# Shaping a minibinder against a Turicibacter acetyltransferase

The target is a GNAT family acetyltransferase from Turicibacter, or possibly one domain of it.

Target sequence: MKLKIRKMSELDAFKILFWQYSPPYDWYNLEGCEECLEELLYDEYYSVLNQKEQLIGFFCFGQSAQVSAGKMEGFYRDHEYLDIGLGMNPLLCGKGHGASFVQVGMAYAKNHFKAKKLRLTVADFNQRALKTYQKVGFKEIGEFNSQNIKFKVMSYED

Starting binder, 66 residues: SVSQEEVMEFLEGLIKFFKQNPELWEKFKDQVGVIIKYLLKNGFDIEKFKEAAKETFGIDIDELKQ

In silico complex, binder last:
């Protein structure tokens, strides 16, 4: 799968802000708030497009990939790890492309950010993502709760 | 390079679209509002919003004007 990665554009951010996932993944729907749009535009967010210029997903890196409750519990204190977050276009979820998509983000983190160690945070109900991260080599290192949602923290080391 | 008349015509069309589609308004009103607020602050480029809306809703907002 040949994918293009670029810094988040205004047009891609507007499209992502409208994304709607099917339950239970609708929890990941973005809120229409100024901070949400500004995060997409000004933080380390990257659009992922296919060769037809269709937006298939995004990656984010660093603090934008962290969850506040996890930060308060100390899961992000080790700065040798780069936090990665990601989202796939809802129309493309569940079609067997998850592992390849995650691997593209991992390669980008290694090549662009020179990251040797990766970390991510995922809601426990997202079993599809959990299985995908395990498949590509992430291992669970802990968990925490926020607002009745359990989150798993996972890491990857080369 | 976008005139005040063009902005007002766009907003009137947008209002008309969501009055005809109240469930879409209830679902997306915050997203629409934040994007419009952003465009007003950073130079109004309604074509970017129209393209995102067409992709999201499958609807050409310009065809709703009277």
């Amino acid at each position: 799968m040949k994918l293009k990665i670029r810094k988040m554009s205004e047009l891609d951010a507007f499209k992502i802000l409208f994304w709607q996932y099917s339950p239970p993944y609708d929890w990941y729907n973005l809120e229409g708030c100024e901070e949400c749009l500004e995060e997409l535009l000004y933080d380390e967010y990257y659009s992922v497009l296919n060769q037809k210029e269709q937006l298939i997903g995004f990656f984010c890196f660093g603090q934008s990939a962290q969850v506040s409750a996890g930060k308060m519990e100390g899961f992000y204190r080790d700065h040798e790890y780069l936090d990665i977050g990601l989202g796939m276009n809802p129309l493309l979820c569940g079609k067997g492309h998850g592992a390849s998509f995650v691997q593209v983000g991992m390669a980008y983190a290694k090549n662009h950010f020179k990251a040797k160690k990766l970390r991510l945070t995922v809601a426990d109900f997202n079993q599809r993502a959990l299985k995908t991260y395990q498949k590509v080599g992430f291992k669970e290192i802990g968990e925490f709760n926020s607002q009745n949602i359990k989150f798993k923290v996972m890491s990857y080391e080369d | 390079s976008v005139s005040q008349e063009e902005v007002m015509e766009f907003l009137e069309g947008l209002i008309k679209f969501f009055k005809q589609n109240p469930e879409l308004w209830e679902k997306f009103k915050d997203q629409v509002g934040v994007i419009i607020k952003y465009l007003l602050k950073n130079g109004f480029d309604i074509e970017k919003f129209k393209e995102a809306a067409k992709e999201t809703f499958g609807i050409d907002i310009d065809e709703l004007k009277q």

The site on the target includes the hydrophobic helix residues Leu11, Phe14, Leu17, Phe18, Leu37 and Leu41, along with Tyr42, Lys15 and the acidic Glu10, Glu34 and Glu38. Loops contribute Gln20 and the stretch from Leu30 to Cys33. The starting binder meets this surface with its second and third helices.

Every structure here is a prediction, and every binding outcome is inferred from those predictions rather than measured. Each round alters the running best, initially the starting binder, and is compared with it. Residues belong to the binder unless marked as the target's.

## Round 1: Asp30 to Ser, Tyr38 to Trp, Leu39 to His

On helix 2, Asp30 touches target Gly32 and Leu39 touches target Phe14. Tyr38 hydrogen-bonds to target Glu10 and lies against target Phe14, Leu37 and Leu41. What follows from changing all three?

The variant underperforms in silico and is dropped. Ser30 and His39 keep the old contacts, and Trp38 keeps the hydrogen bond while reaching target Tyr42. However, Lys48 and Ala52 lose target Phe14, and Phe49 loses target Phe18. Looser packing of helix 3 may explain the result, though no single change can be blamed.

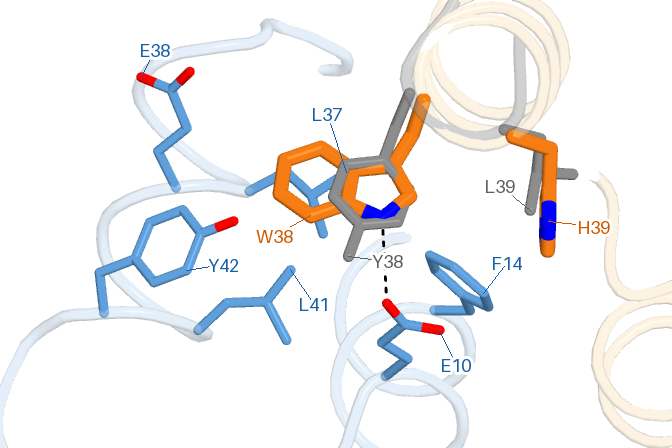
Tyr38 to Trp and Leu39 to His near target Glu10, Phe14, Leu37, Leu41 and Tyr42, with old side chains gray, new ones orange and target residues blue. Here and below, any dashes link polar atoms that lie close in one sampled model; the discussion ignores those that don't recur across predictions.

## Round 2: Gln31 to His, Lys41 to Glu, Ala52 to Phe

Gln31 rests against target Leu17, Phe18 and Gly32 and hydrogen-bonds to the backbone of target Leu30. Lys41 forms a salt bridge with target Glu34, while Ala52, on helix 3, touches target Phe14 and Lys15. How do these replacements fare?

They bring a large predicted loss, and the binder can no longer be placed reliably. Glu41 would face a like charge, Phe52 may be too bulky, and His31 may miss the backbone bond, but these possibilities cannot be separated.

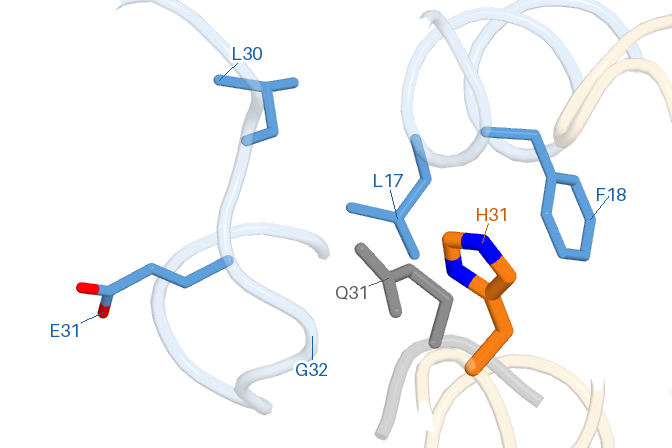
Gln31 to His, with the variant laid onto the earlier pose beside target Leu17, Phe18, Leu30 and Gly32.

## Round 3: Val32 to Ile

Val32, on helix 2, sits against target Phe18. Does one extra carbon matter?

It yields a large predicted gain, and Ile32 enters the running best. The side chain still meets target Phe18, perhaps filling the space more snugly. Elsewhere, Val2 gains target Glu10 and Leu11, and Phe10 gains target Leu11, while Lys27 and Lys48 lose contacts. The benefit may therefore come partly from drawing in the binder's N-terminal region.

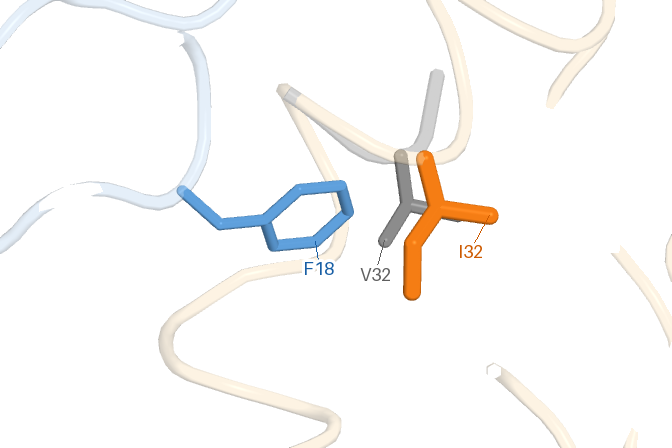
Val32 to Ile beside target Phe18.

## Round 4: Phe10 to His, Gln31 to Lys, Tyr38 to Arg

Phe10, on helix 1, covers target Leu11 and Phe14. Gln31 bonds to the backbone of target Leu30, and Tyr38 to target Glu10. What happens with more polar side chains here?

The design falls far behind in silico. Lys31 adds a hydrogen bond to the backbone of target Leu17, and Arg38 makes a salt bridge with target Glu10 and a hydrogen bond to target Tyr42. But His10 has no lasting contact, and Val2 leaves target Glu10. The new polar bonds may not repay the lost hydrophobic cover.

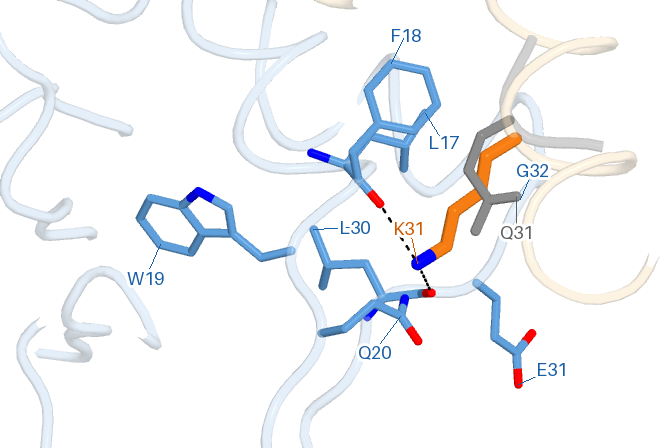
Gln31 to Lys among target Leu17, Phe18, Leu30 and Gly32.

## Round 5: Val34 to Asp, Lys37 to Arg

Val34 nestles against target Gly32, Cys33 and Leu37, and Lys37 pairs with target Glu34. What do an aspartate and an arginine do in their place?

A large predicted loss follows, with no dependable binding arrangement. Arginine preserves the positive charge, so Asp34 is the likelier cause: it would put an acid in a nonpolar contact close to target Glu34.

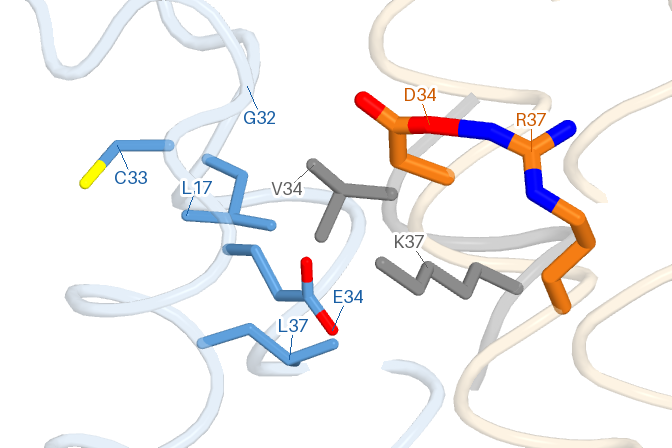
Val34 to Asp and Lys37 to Arg near target Gly32, Cys33, Glu34 and Leu37.

## Round 6: Val2 to Lys, Lys37 to Phe

Val2, in the N-terminal loop, touches target Glu10 and Leu11, and Lys37 makes its salt bridge to target Glu34. How does moving the lysine and adding a ring turn out?

The pair underperforms badly in silico. Lys2 finds no lasting partner, and Phe37 only grazes target Glu34, with no charge to offer. Phe10 and Leu14 also let go of the target, while Lys27 and Lys48 recover their starting contacts. Both the lost salt bridge and the withdrawal of helix 1 could contribute.

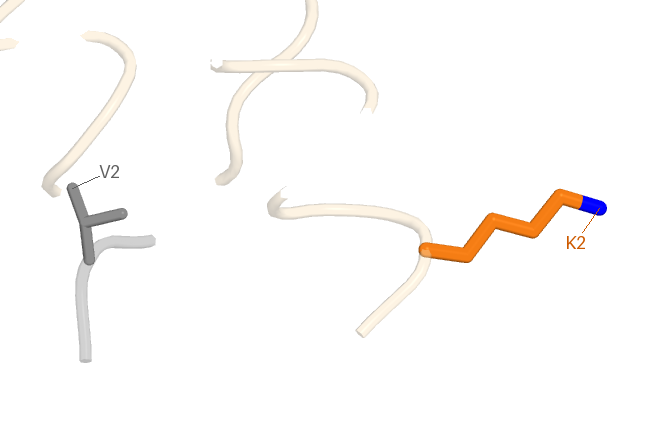
Val2 to Lys, with the old binder laid onto the new pose and no target residue close enough to draw.

## Round 7: Ile32 to Phe, Ile35 to Met

Both isoleucines contact target Phe18, and Ile35 also reaches target Phe14 and Leu17. What is the effect of swapping in other hydrophobic residues?

The predicted loss is large, and the model cannot settle on a placement. Shape probably matters here as well as hydrophobicity: Phe32 may overfill the space, or flexible Met35 may fit less well than a branched residue.

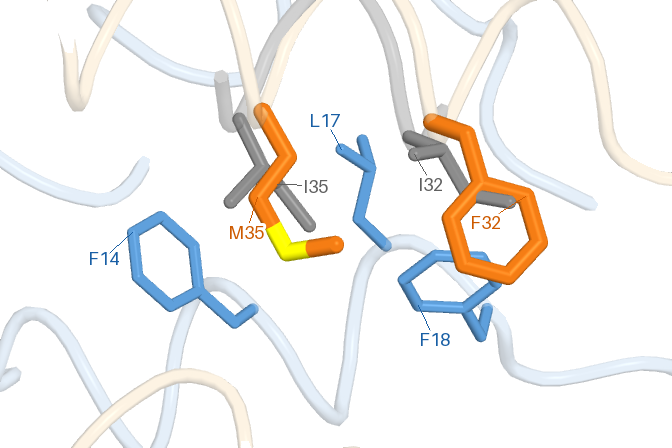
Ile32 to Phe and Ile35 to Met beside target Phe14, Leu17 and Phe18.

## Round 8: Phe28 to Trp, Ile35 to Glu, Leu39 to Tyr

Phe28 lies against target Phe18 and Gln20, Ile35 against target Phe14, Leu17 and Phe18, and Leu39 against target Phe14. How does the design respond?

It heavily underperforms in silico and docks differently. Trp28 now meets target Leu37, Glu38, Leu41 and Tyr42, Tyr39 just brushes target Leu11, and Glu35 ends up near the like charge of target Glu10. An acid in the middle of the hydrophobic face plausibly disfavors the original arrangement, although the larger rings may share the blame.

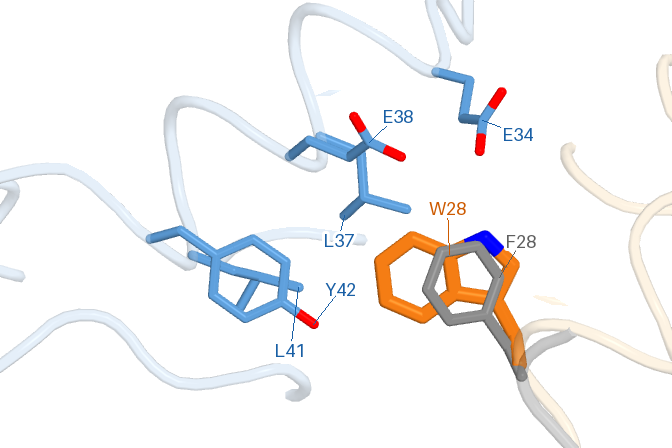
Phe28 to Trp, with the old binder laid onto the new pose, near target Glu34, Leu37, Glu38, Leu41 and Tyr42.

## Round 9: Val2 to Ala

Val2 touches target Glu10 and Leu11. What does trimming it do?

On its own, this change causes a large predicted loss. Ala2 does not stay on the target, Phe10 and Leu14 lose their contacts, and Lys27 and Lys48 regain theirs, as in round 6. In this background, valine seems to help hold helix 1 against the site.

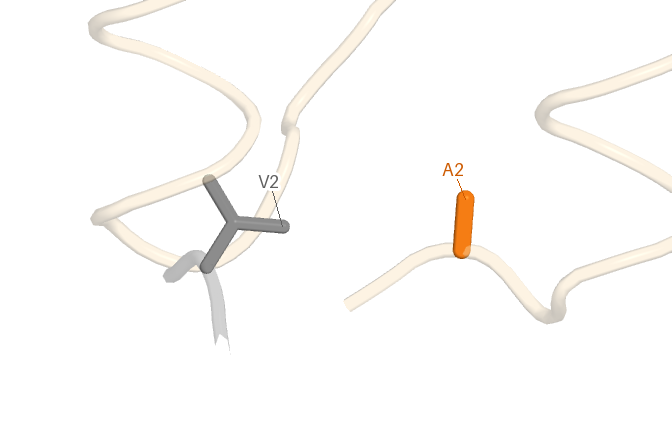
Val2 to Ala, with the old binder laid onto the new pose and no target residue within drawing range.

## Round 10: Leu14 to Tyr, Phe28 to Leu, Leu39 to Ala

Leu14, on helix 1, and Phe28 both meet target Phe18, with Phe28 also touching target Gln20. Leu39 contacts target Phe14. Where does this combination land?

It lands below the running best, a plain predicted loss. Tyr14 and Leu28 keep the old partners, and Phe10 gains target Lys15 and Phe18. Ala39 falls out of contact, however, and Ile35 loses target Leu17. The hydrophobic face may fit less well overall.

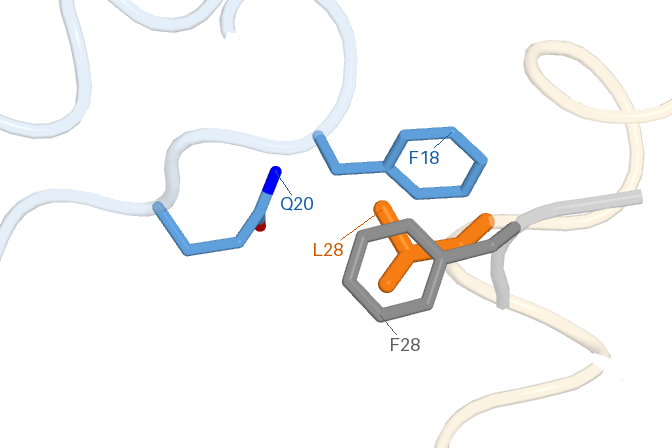
Phe28 to Leu beside target Phe18 and Gln20.

## Round 11: Met8 to Asp

Met8, on helix 1, has no persistent contact with the target. What comes of making it acidic?

The result is a large predicted loss. Asp8 touches target Lys15, but the binder shifts, Val2 leaves target Glu10 and Leu11, and Phe10 leaves target Leu11. Methionine may support the binder's own fold, or aspartate, a poor helix former, may unsettle helix 1.

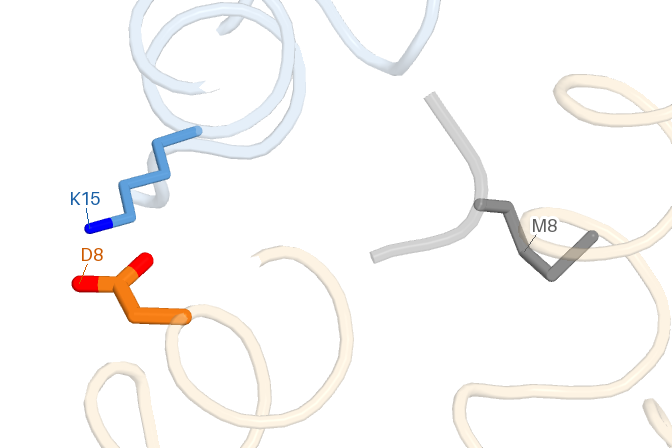
Met8 to Asp near target Lys15, with the old binder laid onto the new pose.

## Round 12: Val2 to Ala, Gln31 to Arg, Gly33 to Ile

Val2 contacts target Glu10 and Leu11. Gln31 touches target Leu17, Phe18 and Gly32 and bonds to the backbone of target Leu30. Gly33, on helix 2, has no regular partner. What do these changes do together?

The variant outperforms the running best in silico, and all three carry forward. Ala2 keeps valine's contacts and adds a hydrogen bond from its backbone to target Glu10. Arg31 bonds to the backbones of target Leu17 and Leu30, though Lys37 loses its salt bridge. Ile33 stays off the target but may stiffen the helix.

Since Ala2 alone underperformed, the gain appears to need Arg31, Ile33 or both. Lys31 made the same backbone bonds in round 4, so those bonds do not guarantee a gain.

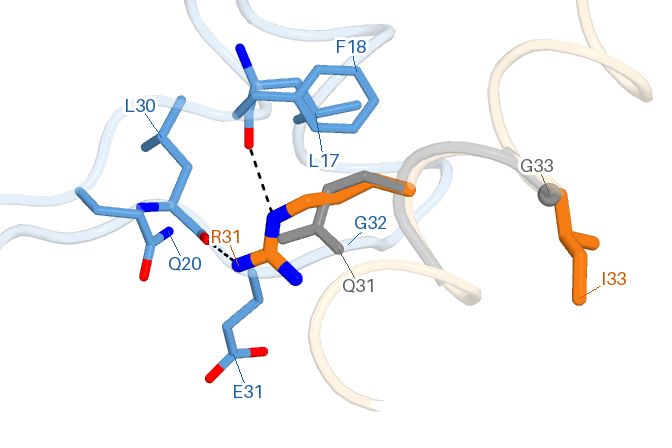
Gln31 to Arg and Gly33 to Ile near target Leu17, Phe18, Leu30 and Gly32.

## Round 13: Lys27 to Tyr, Asp30 to Phe

Lys27 hydrogen-bonds to target Gln20, and Asp30 touches target Gly32. How do aromatic rings fare opposite these loops?

They produce a large predicted loss. Neither ring keeps hold of the target, the binder shifts, and Ala2 loses its packing against target Glu10. This edge of the site may suit polar side chains better than bulky rings.

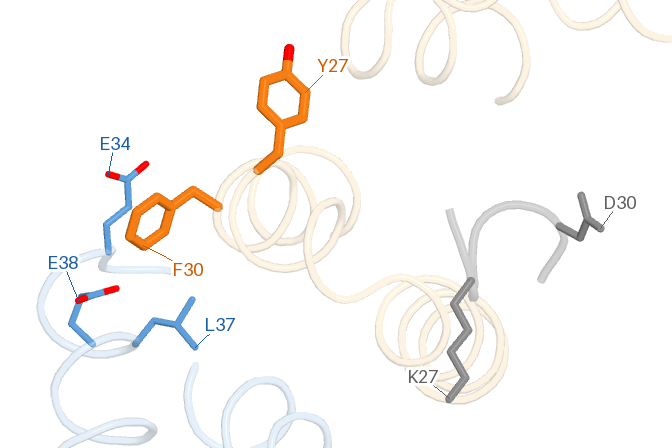
Lys27 to Tyr and Asp30 to Phe, with the old binder laid onto the new pose, shown with target Glu34, Leu37 and Glu38.

## Round 14: Ile36 to Leu

Ile36 lies on helix 2 without consistently touching the target. Does its isomer make a difference?

The two designs are about level in silico, so Ile36 stays. Leu36 also remains off the target, and its similar size and chemistry probably leave the fold undisturbed.

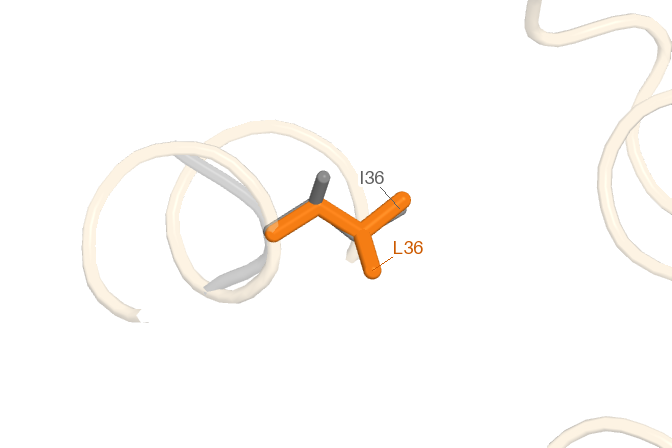
Ile36 to Leu, with no target residue near enough to show.

## Round 15: Leu39 to Ala

Leu39 rests against target Phe14. What happens when it alone is shortened?

The design underperforms by a wide margin in silico. Ala39 no longer reaches the target, and Ala2 loses its contacts, including the hydrogen bond. Lys48, Glu51 and Glu55 on helix 3 engage target Glu10, Leu11 and Lys15, respectively. In this background, removing leucine's bulk seems to favor helix 3 at the expense of the N-terminus.

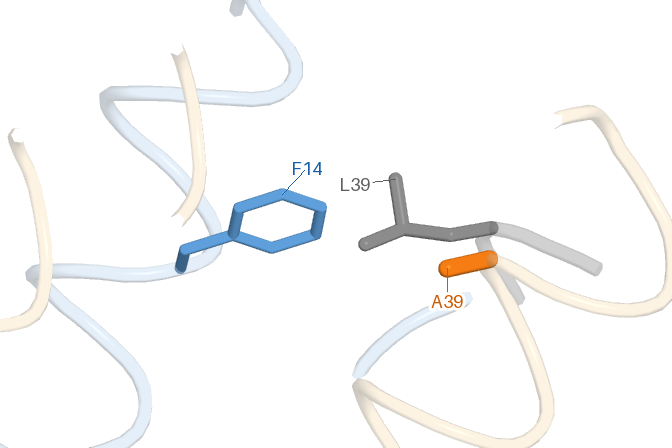
Leu39 to Ala beside target Phe14.

## Round 16: Phe10 to Met, Lys27 to Leu

Phe10 covers target Leu11 and Phe14, while Lys27 bonds to target Gln20. What is the verdict on two aliphatic replacements?

It is a large predicted loss, with the binder's position left uncertain. Leucine cannot make the side-chain hydrogen bond, and methionine lacks the flat ring, so either could be responsible.

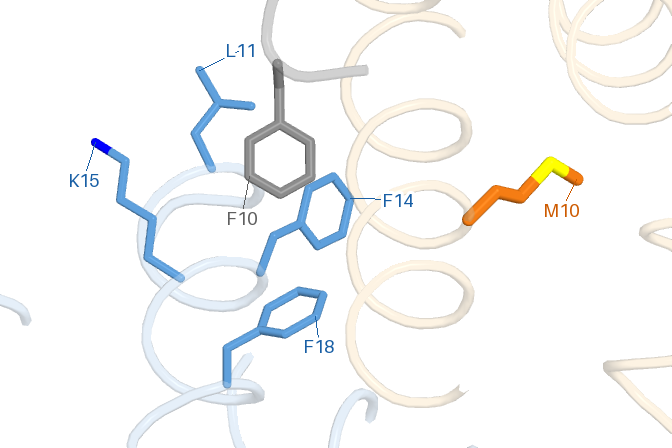
Phe10 to Met, with the variant laid onto the earlier pose near target Leu11, Phe14, Lys15 and Phe18.

## Round 17: Trp25 to Leu, Leu39 to Ala

Trp25, on helix 2, has no lasting target contact, and Leu39 touches target Phe14. What results from shrinking both?

This gives a plain predicted gain, and both changes are kept. Neither new residue holds a target contact, but Val34 reaches target Leu17 and Lys37 regains its salt bridge with target Glu34, while Phe10 loses target Leu11. The only difference from round 15 is Leu25, so it accounts for the reversal when Ala39 is present. It may act by repacking the binder's core, which the interface contacts cannot establish.

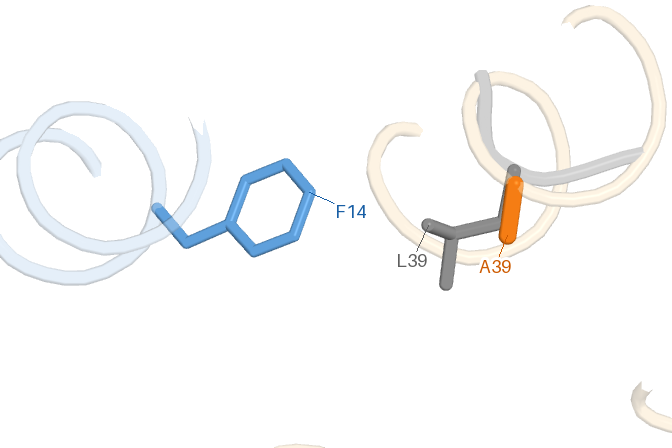
Leu39 to Ala next to target Phe14.

## The resulting design

The design from round 17 is the overall best. It far outperforms the start in silico, with a confidently predicted interface, and carries Ala2, Leu25, Arg31, Ile32, Ile33 and Ala39.

Final sequence: SASQEEVMEFLEGLIKFFKQNPELLEKFKDRIIVIIKYALKNGFDIEKFKEAAKETFGIDIDELKQ

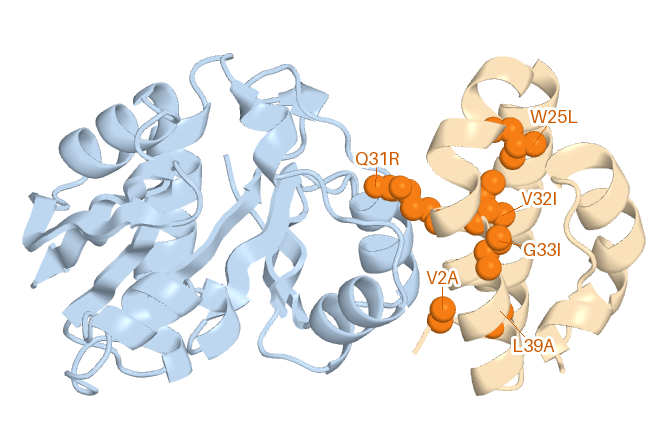
The final complex, with the target pale blue, the binder pale orange and side chains that differ from the start as orange spheres.

## What this target wants

The predictions favor a close-fitting hydrophobic face over target Phe14, Leu17 and Phe18. Ile32 has the clearest individual support, and it works alongside Phe28, Val34 and Ile35 on helix 2 and Phe10, Leu14 and the binder's own Phe18 on helix 1. Tyr38 combines a ring against target Phe14, Leu37 and Leu41 with a hydrogen bond to target Glu10.

Around that face, the models favor polar partners: a long hydrogen-bond donor at position 31 for the target's backbone, Lys27 for target Gln20, and Lys37 and Lys41 for target Glu34 and Glu38. A small nonpolar residue at position 2 accompanies every gain, resting against target Glu10 and Leu11.

The predictions disfavor aspartate at position 8. They also caution against acids at 34, 35 and 41, rings at 27, 30, 32 and 37, and replacing Phe10, although those changes appear only in combinations. Context matters as well: alanine at 2 or 39 brings a predicted loss alone and a gain with suitable companions, so positions away from the interface deserve attention too.